Designing a nanobody against N-acetylmuramoyl-L-alanine amidase

This site on N-acetylmuramoyl-L-alanine amidase poses a mixed chemical problem. A helical stretch carries positively charged arginines among alanines and leucines, while nearby strands offer a tyrosine and an isoleucine. A binder has to cover the nonpolar surface while accommodating charges that are costly to take out of water.

The target sequence is: MRNITEIIVHCTATPAGRAVTAAEVDRWHRERGFDGIGYHYLVGLDGTIEAGRPEERVGAHCLGHNARSIGVCYVGGCDRDMRPADTRTDAQRRALLRLLKALLRRYPLASIRSHRDFAAKACPSFDATGEYAGLGK

The starting nanobody is: QLQLVESGGGLVQAGGSMRLSCAASGTISGYEMGWHRQAPGKQRELVAKILVTITDYDDSVKGRFTISRDNTKNTVYLQMNSLKVEDTAVYYCAAEKVSSNTYDYWGQGTQVTVSS

The two are predicted to dock like this:
Amino acid sequence: MRNITEIIVHCTATPAGRAVTAAEVDRWHRERGFDGIGYHYLVGLDGTIEAGRPEERVGAHCLGHNARSIGVCYVGGCDRDMRPADTRTDAQRRALLRLLKALLRRYPLASIRSHRDFAAKACPSFDATGEYAGLGK
Amino acid sequence: QLQLVESGGGLVQAGGSMRLSCAASGTISGYEMGWHRQAPGKQRELVAKILVTITDYDDSVKGRFTISRDNTKNTVYLQMNSLKVEDTAVYYCAAEKVSSNTYDYWGQGTQVTVSS
């Protein structure tokens, strides 16, 4: 079991309302040279959670942080003009909360962070670090 | 509407093993699935739950019981090993939509009786 200290939230950086599956993300990441999907979980528009890379495997989602983190990604994160936007549906907000709570029970010393805490980008298009700071307390 | 039907209960000797199954009438991938139990005169209590691949167990069953799910068969399992008399109860399968905080569906229950 890897020593997990962070749960890092991502988005697919796709337009609001566009459906994306874990199989599609797996294909995109393989095209970039990754060994399949780099996230451990993907949250679809309807709140369905798909498993990605197994938790025991090191992810490919946040340079310098993959070894000690779980990657959680929601579908969306851009508006119609491809600008960063918090496009989370109500179902996604509830599913993210549920998933993050379950992961904190598994990894009680982990903190929830935003991808943009560690990279010069807008991902996940909202302040996950701030929003979930009190979760698990 | 999701309907849940438990099977596999019965009489088992203490120290024995039993596997419960919960067949769902439809897709379970959008649900956290769980097993609860109710002994006579007691309140129903959580035994185990599974969200995607993340499992959680009541302390009284850790190391003895294993919850698993097969989304392609819309089925959830509870493998119960090293059974004790205090595990005697009606066991219920439950499904809670991941996007909500309520159990949306319950099975009818299956009796497990552990004899000494």
């Amino acid at each position: 079991m890897r020593n997990i200290t962070e749960i890092i939230v991502h988005c697919t950086a796709t337009p609001a309302g566009r459906a994306v599956t874990a199989a599609e993300v797996d294909r995109w990441h393989r095209e970039r040279g990754f060994d399949g999907i780099g996230y451990h979980y993907l949250v679809g528009l309807d709140g369905t959670i798909e498993a990605g890379r197994p938790e025991e495997r090191v992810g490919a989602h946040c340079l310098g942080h993959n070894a000690r983190s779980i990657g959680v990604c929601y579908v969306g994160g851009c508006d119609r003009d491809m600008r960063p936007a918090d496009t989370r549906t109500d179902a996604q907000r509830r599913a993210l909360l549920r998933l993050l709570k379950a992961l904190l029970r598994r990894y009680p010393l982990a903190s929830i962070r935003s991808h943009r805490d560690f990279a010069a980008k807008a991902c996940p298009s909202f302040d996950a670090t701030g929003e979930y700071a009190g979760l698990g307390k | 509407q999701l309907q849940l039907v438990e099977s596999g209960g019965g009489l088992v000797q203490a120290g024995g093993s039993m596997r419960l199954s919960c067949a769902a009438s439809g897709t379970i991938s959008g649900y956290e699935m769980g097993w609860h139990r109710q002994a006579p005169g007691k309140q129903r209590e959580l035994v185990a739950k599974i969200l995607v691949t993340i499992t959680d167990y009541d302390d009284s069953v850790k190391g003895r019981f294993t919850i698993s799910r097969d989304n392609t068969k819309n089925t959830v399992y509870l493998q119960m090993n090293s059974l004790k008399v205090e595990d005697t109860a009606v066991y219920y399968c439950a499904a809670e939509k991941v996007s909500s905080n309520t159990y949306d569906y319950w099975g009818q229950g299956t009796q497990v009786t552990v004899s000494s």

All structures and outcomes here come from computational prediction, not from an assay. Numbering runs sequentially along each chain rather than following an antibody scheme, and mutations are always in the binder.

At the start, the binder's CDR2 loop lays Val52 and Ile54 against target Tyr41, and its Asp56 forms a salt bridge with target Arg105. Binder Glu32 in CDR1 and Glu96 in CDR3 both pair with target Arg98.

Round 1 changes Leu51 to Phe, Ile54 to Met, Val98 to Leu and Ser100 to Thr. Basically, the set pushes predicted binding sharply downward. The original CDR2 and CDR3 residues touch target Tyr41, Ile49 and Arg98, among others, but the variant cannot be placed reliably. Crowding is plausible, though no single mutation can be blamed.

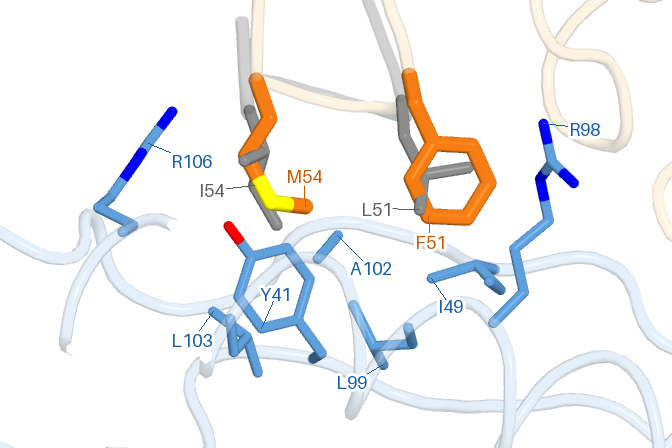
Ile54 to Met and Leu51 to Phe near target Tyr41 and Arg98, with old side chains gray, new ones orange and target residues blue. Throughout, dashed lines are the polar contacts of just the one model drawn; the text follows the consensus of the predictions, so the two can differ.

Round 2 changes Glu32 to Asp, Leu51 to Tyr, Asp56 to Ile and Ser99 to Gly. Against the running best, still the starting design, this variant loses heavily on predicted affinity. The acid paired with target Arg98 is shortened and the one paired with target Arg105 removed. Either might matter, but no dependable complex emerges to inspect.

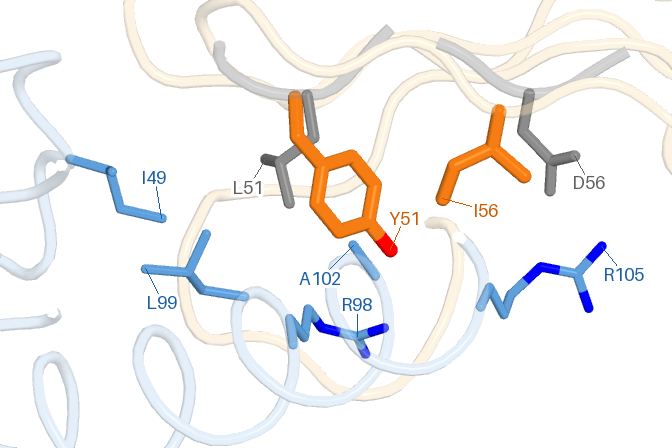
Leu51 to Tyr and Asp56 to Ile near target Arg98 and Arg105.

Round 3 changes Lys49 to Tyr, Glu96 to Asp, Ser99 to Tyr and Ser100 to Tyr. The model says these greatly weaken the interface. The two CDR3 serines make backbone hydrogen bonds to target Arg94 and Arg98, and rings may not fit so near the helix. The variant's placement is too uncertain to confirm this.

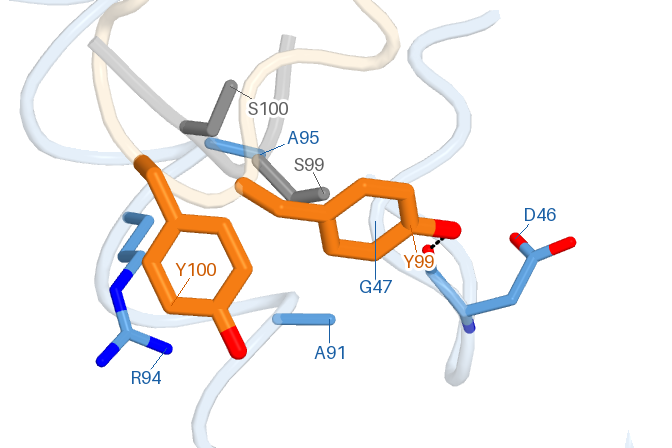
Ser99 to Tyr and Ser100 to Tyr near target Ala91 and Arg94.

Round 4 changes only Ile54 to Trp. This drives predicted binding far down. Isoleucine nestles among target Tyr41, Ala102 and Leu103, whereas tryptophan yields no trustworthy arrangement, suggesting that its double ring is too large.

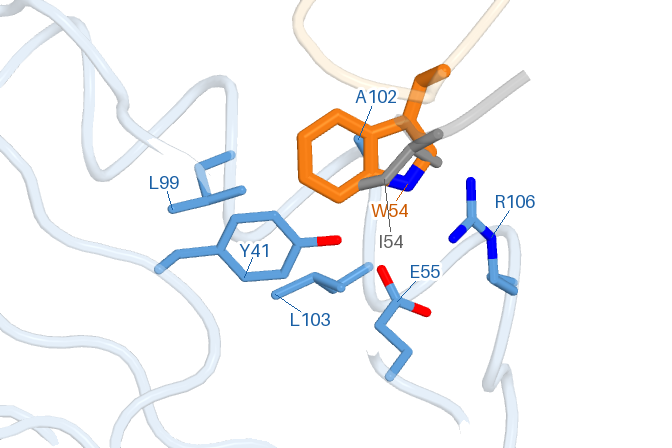
Ile54 to Trp near target Tyr41, Ala102 and Leu103.

Round 5 changes Glu32 to Asp, Val52 to Thr, Ile54 to Arg and Asp56 to Gly. The variant falls far behind the running best on predicted affinity. No clear binding mode remains. Polar groups replace nonpolar ones beside target Tyr41, and the acid facing target Arg105 disappears, so several causes are possible.

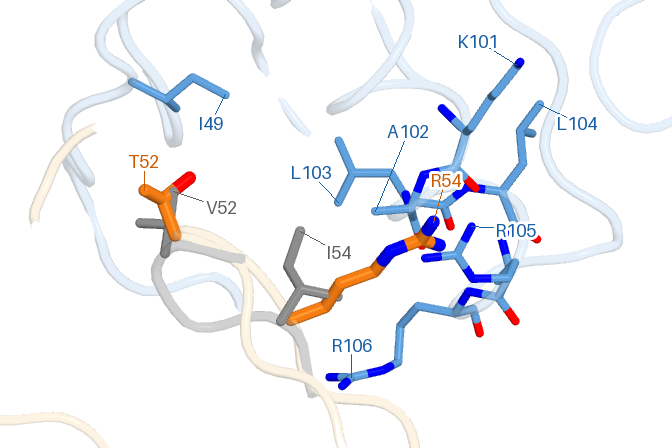
Ile54 to Arg and Val52 to Thr, laid onto the earlier design's pose, near target Ile49, Ala102 and Leu103.

Round 6 changes Ile54 to Phe. The model says the interface stays about as strong. The ring keeps isoleucine's contacts and adds target Leu99 and Arg106. Meanwhile, target Arg105 loses both its salt bridge with binder Asp56 and its like-charge neighbour, binder Lys49. Gains and losses may cancel, and isoleucine stays.

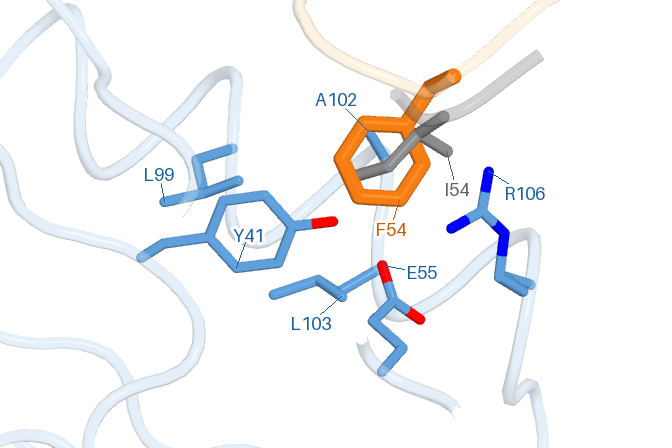
Ile54 to Phe near target Tyr41, Leu99 and Arg106.

Round 7 changes Val98 to Thr in CDR3. Basically, this pushes predicted binding strongly upward. Valine rests against target Ile49 and Ala95. Threonine has nearly the same shape and keeps the Ile49 contact, but also hydrogen bonds to the backbone of target Gly47. It leans on target Arg98 and makes a backbone-to-backbone bond with target Ala95, while binder Thr53 and Ile54 now reach target Arg106. The likely lesson is that a hydroxyl pays when it finds a partner without adding bulk. This variant becomes the running best.

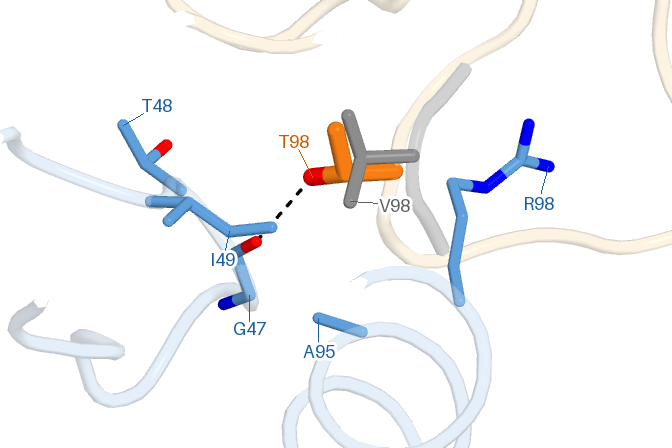
Val98 to Thr near target Gly47, Ile49 and Ala95.

Round 8 changes Asp56 to Glu, Ser99 to Thr, Ser100 to Gly and Tyr103 to Trp. Against the running best, the variant loses on predicted affinity. Binder Glu56 and Thr99 add packing against target Arg105 and Arg94 respectively, Gly100 keeps serine's backbone bond, and binder position 103 has no lasting contact either way. These contacts do not explain the loss.

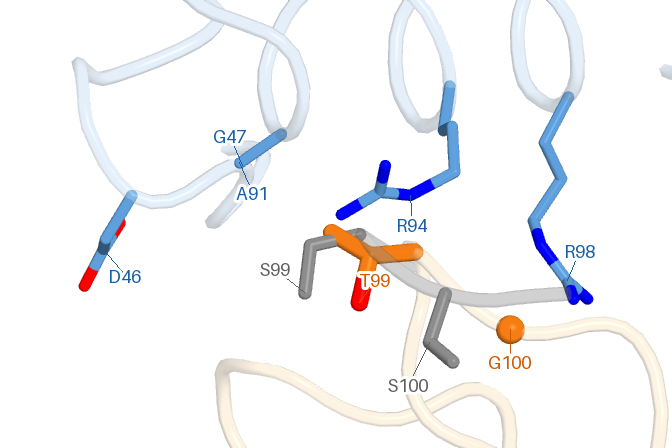
Ser99 to Thr and Ser100 to Gly near target Arg94 and Arg98.

Round 9 changes Ser99 to Thr alone. The model says this weakens the interface. Both residues touch target Ala91 and make a backbone bond to target Arg94, although neighbouring binder Thr98 trades its packing against target Arg98 for a backbone bond. The extra methyl may nudge the loop, but the cause is unclear.

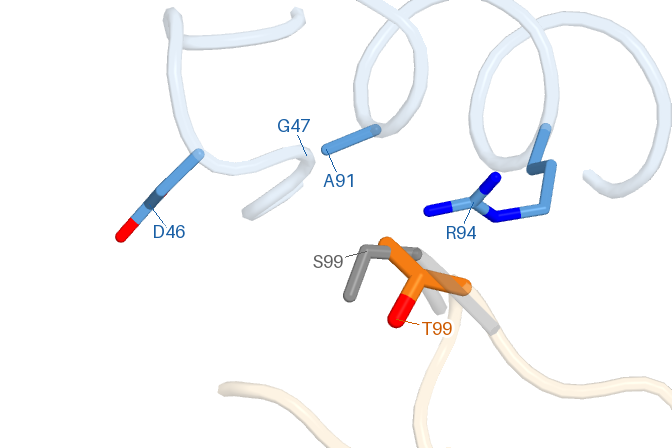
Ser99 to Thr near target Ala91 and Arg94.

Round 10 changes Asp56 to Glu, Glu96 to Val, Lys97 to Arg and Ser100 to Gly. Together they push predicted binding upward. The longer Glu56 lies along target Arg105 and keeps the salt bridge. Val96 replaces a salt bridge to target Arg98 with packing, Arg97 only grazes that arginine where lysine made a backbone bond, and Gly100 retains its bond. Binder Thr98 makes the same trade as in round 9, so that trade alone cannot decide the outcome. Covering the arginines' hydrocarbon stems may help, but no mutation earns individual credit. All four are carried forward.

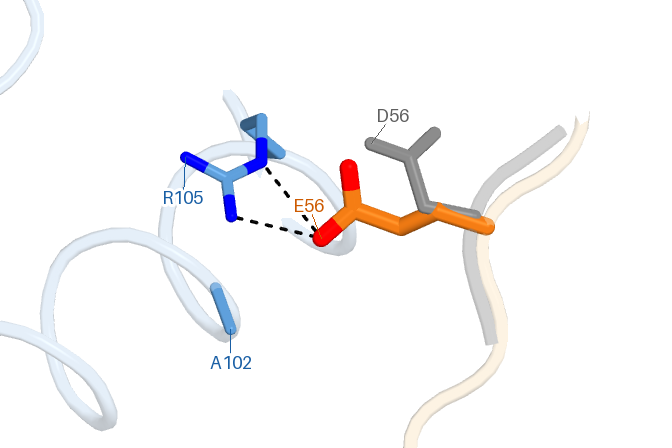
Asp56 to Glu near target Ala102 and Arg105.

Round 11 changes Ser29 to Arg in CDR1. Against the running best, the variant ties on predicted affinity. Either residue merely brushes target Thr48 and Ile49, so probably little is at stake. Serine stays.

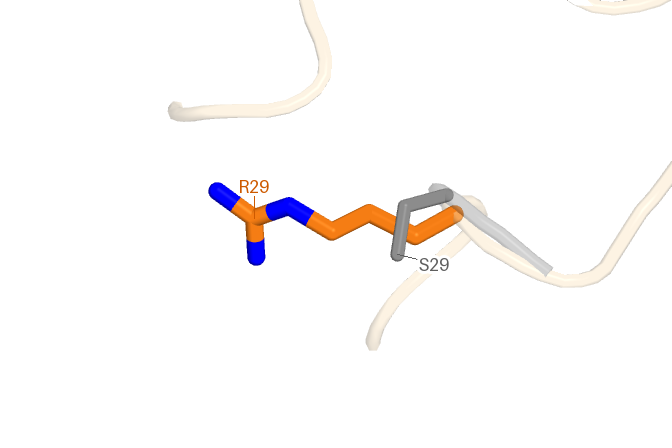
Ser29 to Arg, with no target residue close enough to draw.

Round 12 changes Thr53 to Val, Val96 to Leu, Ser99 to Thr and Asn101 to Asp. The model says the set weakens the interface. Val53 touches target Tyr41 but loses threonine's hydrogen bonds to it and to target Arg106. Leu96 still meets target Arg98, and Asp101 remains peripheral. The lost bonds may contribute, but Ser99 to Thr is already unfavorable alone.

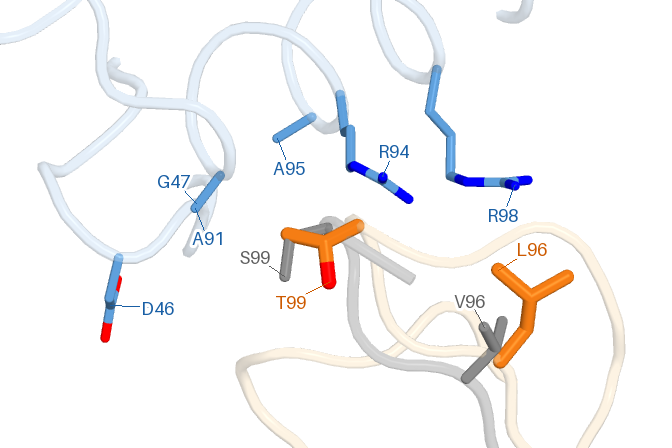
Ser99 to Thr and Val96 to Leu near target Arg94 and Arg98.

Round 13 changes Gly30 to Leu, Thr53 to Tyr, Thr55 to Asp and Ser99 to Gln. Basically, these send predicted binding steeply downward. Asp55 gains a salt bridge with target Arg105, but Tyr53 loses threonine's hydrogen bonds, Gln99 lets go of target Ala91 and Arg94, and Leu30 finds no steady partner. The new charge pair apparently cannot compensate.

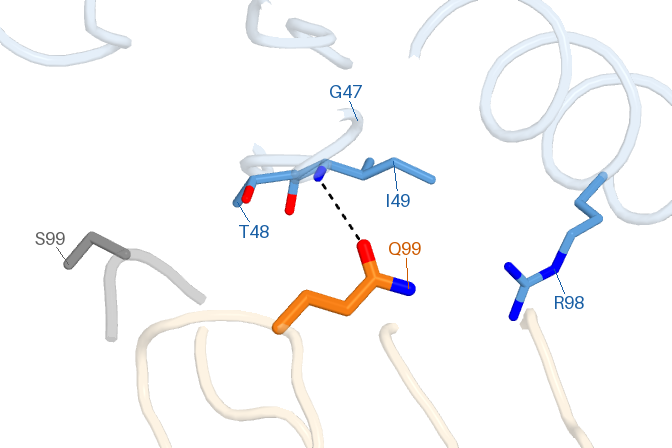
Ser99 to Gln near target Gly47 and Arg98, with the old binder laid onto the new pose.

Round 14 changes Ser29 to Tyr, Glu32 to Trp, Lys49 to Trp and Gly100 to Phe. Against the running best, the variant loses badly on predicted affinity. It removes a positive charge near target Arg105, but also an acid paired with target Arg98, and adds considerable bulk. With no reliable complex, these effects cannot be separated.

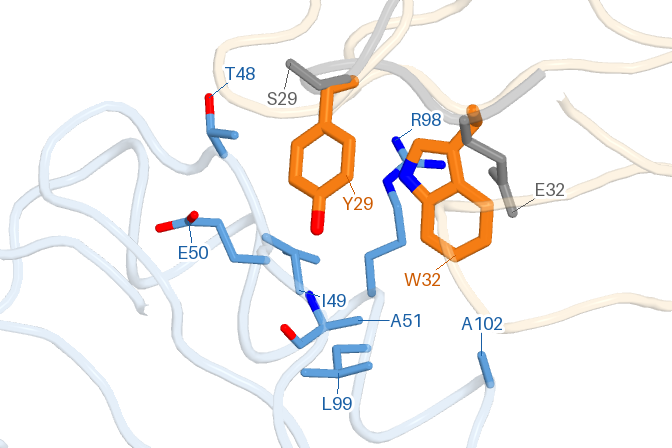
Ser29 to Tyr and Glu32 to Trp, laid onto the earlier design's pose, near target Ile49 and Arg98.

Round 15 changes Ile54 to Asp. The model says this severely weakens the interface. Aspartate forms salt bridges with target Arg105 and Arg106 but abandons target Tyr41, Ala102 and Leu103, and binder Leu51 loses target Leu99. Covering this nonpolar patch seems worth more than pairing with nearby charges.

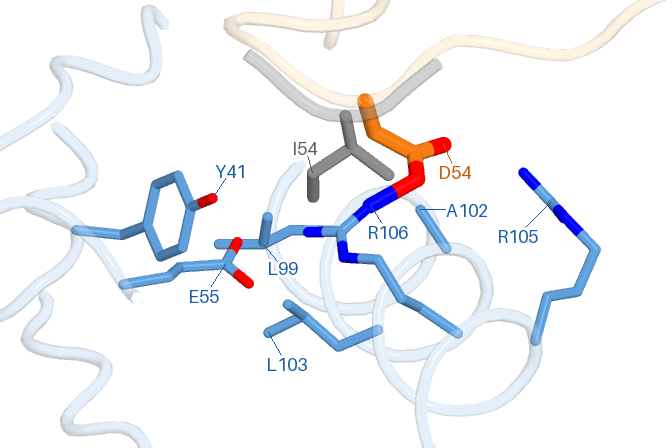
Ile54 to Asp near target Tyr41, Arg105 and Arg106.

Round 16 changes Leu51 to Tyr in CDR2. This pushes predicted binding far downward. Leucine fits against target Arg98 and Leu99, while the variant has no convincing placement. The larger, hydroxyl-bearing ring probably does not suit that space.

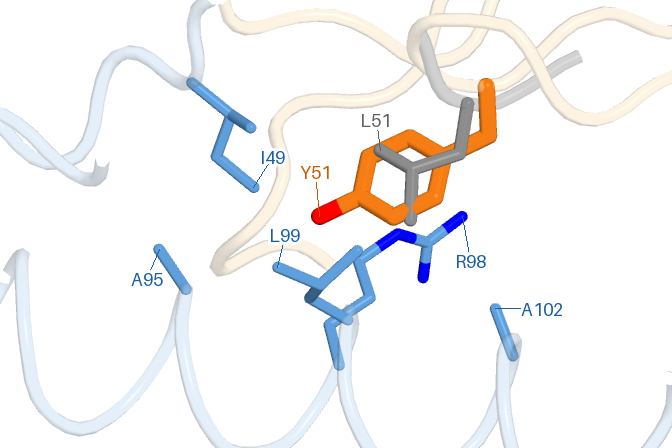
Leu51 to Tyr near target Arg98 and Leu99.

Round 17 changes Ile54 to Trp, this time in the current running best. The variant loses heavily on predicted affinity. Tryptophan keeps contact with target Ala102, Leu103 and Arg106 but not Tyr41, which also loses its packing with binder Val52 and its hydrogen bond with binder Thr53. Binder Leu51 leaves target Leu99 as well. The oversized ring appears to displace its CDR2 neighbours.

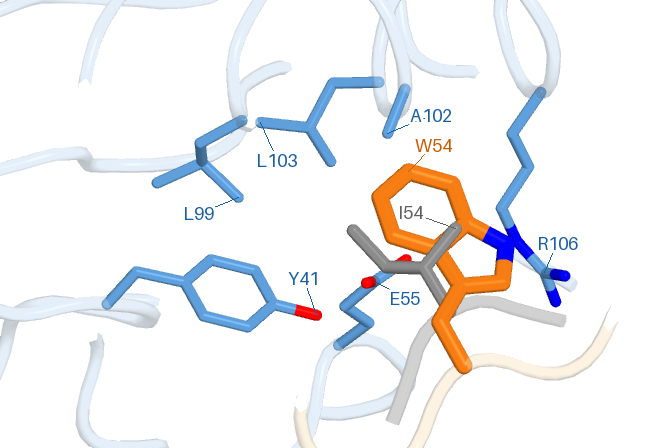
Ile54 to Trp near target Tyr41, Leu103 and Arg106.

The overall best is the round 10 design, predicted to bind far better than the start. It carries Asp56 to Glu, Glu96 to Val, Lys97 to Arg, Val98 to Thr and Ser100 to Gly.

Its sequence is: QLQLVESGGGLVQAGGSMRLSCAASGTISGYEMGWHRQAPGKQRELVAKILVTITEYDDSVKGRFTISRDNTKNTVYLQMNSLKVEDTAVYYCAAVRTSGNTYDYWGQGTQVTVSS

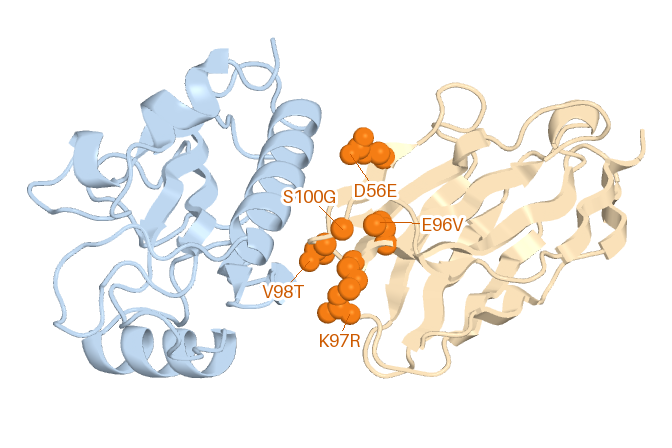
The final complex, with the target pale blue, the binder pale orange and side chains that differ from the start as orange spheres.

The predictions favor a binder whose CDR2 covers the nonpolar patch with moderately sized side chains: Leu51, Val52 and Ile54, with Phe tolerated at 54 and Thr53 hydrogen bonding to target Tyr41. In CDR3 they most clearly favor Thr98, which reaches the backbone of target Gly47, and they prefer serine to threonine at 99. Binder Glu32 and Glu56 pair with target Arg98 and Arg105, although Glu56, Val96, Arg97 and Gly100 are supported only as a group. The predictions argue against Trp or Asp at binder position 54, Tyr at 51, and adding several bulky side chains at once.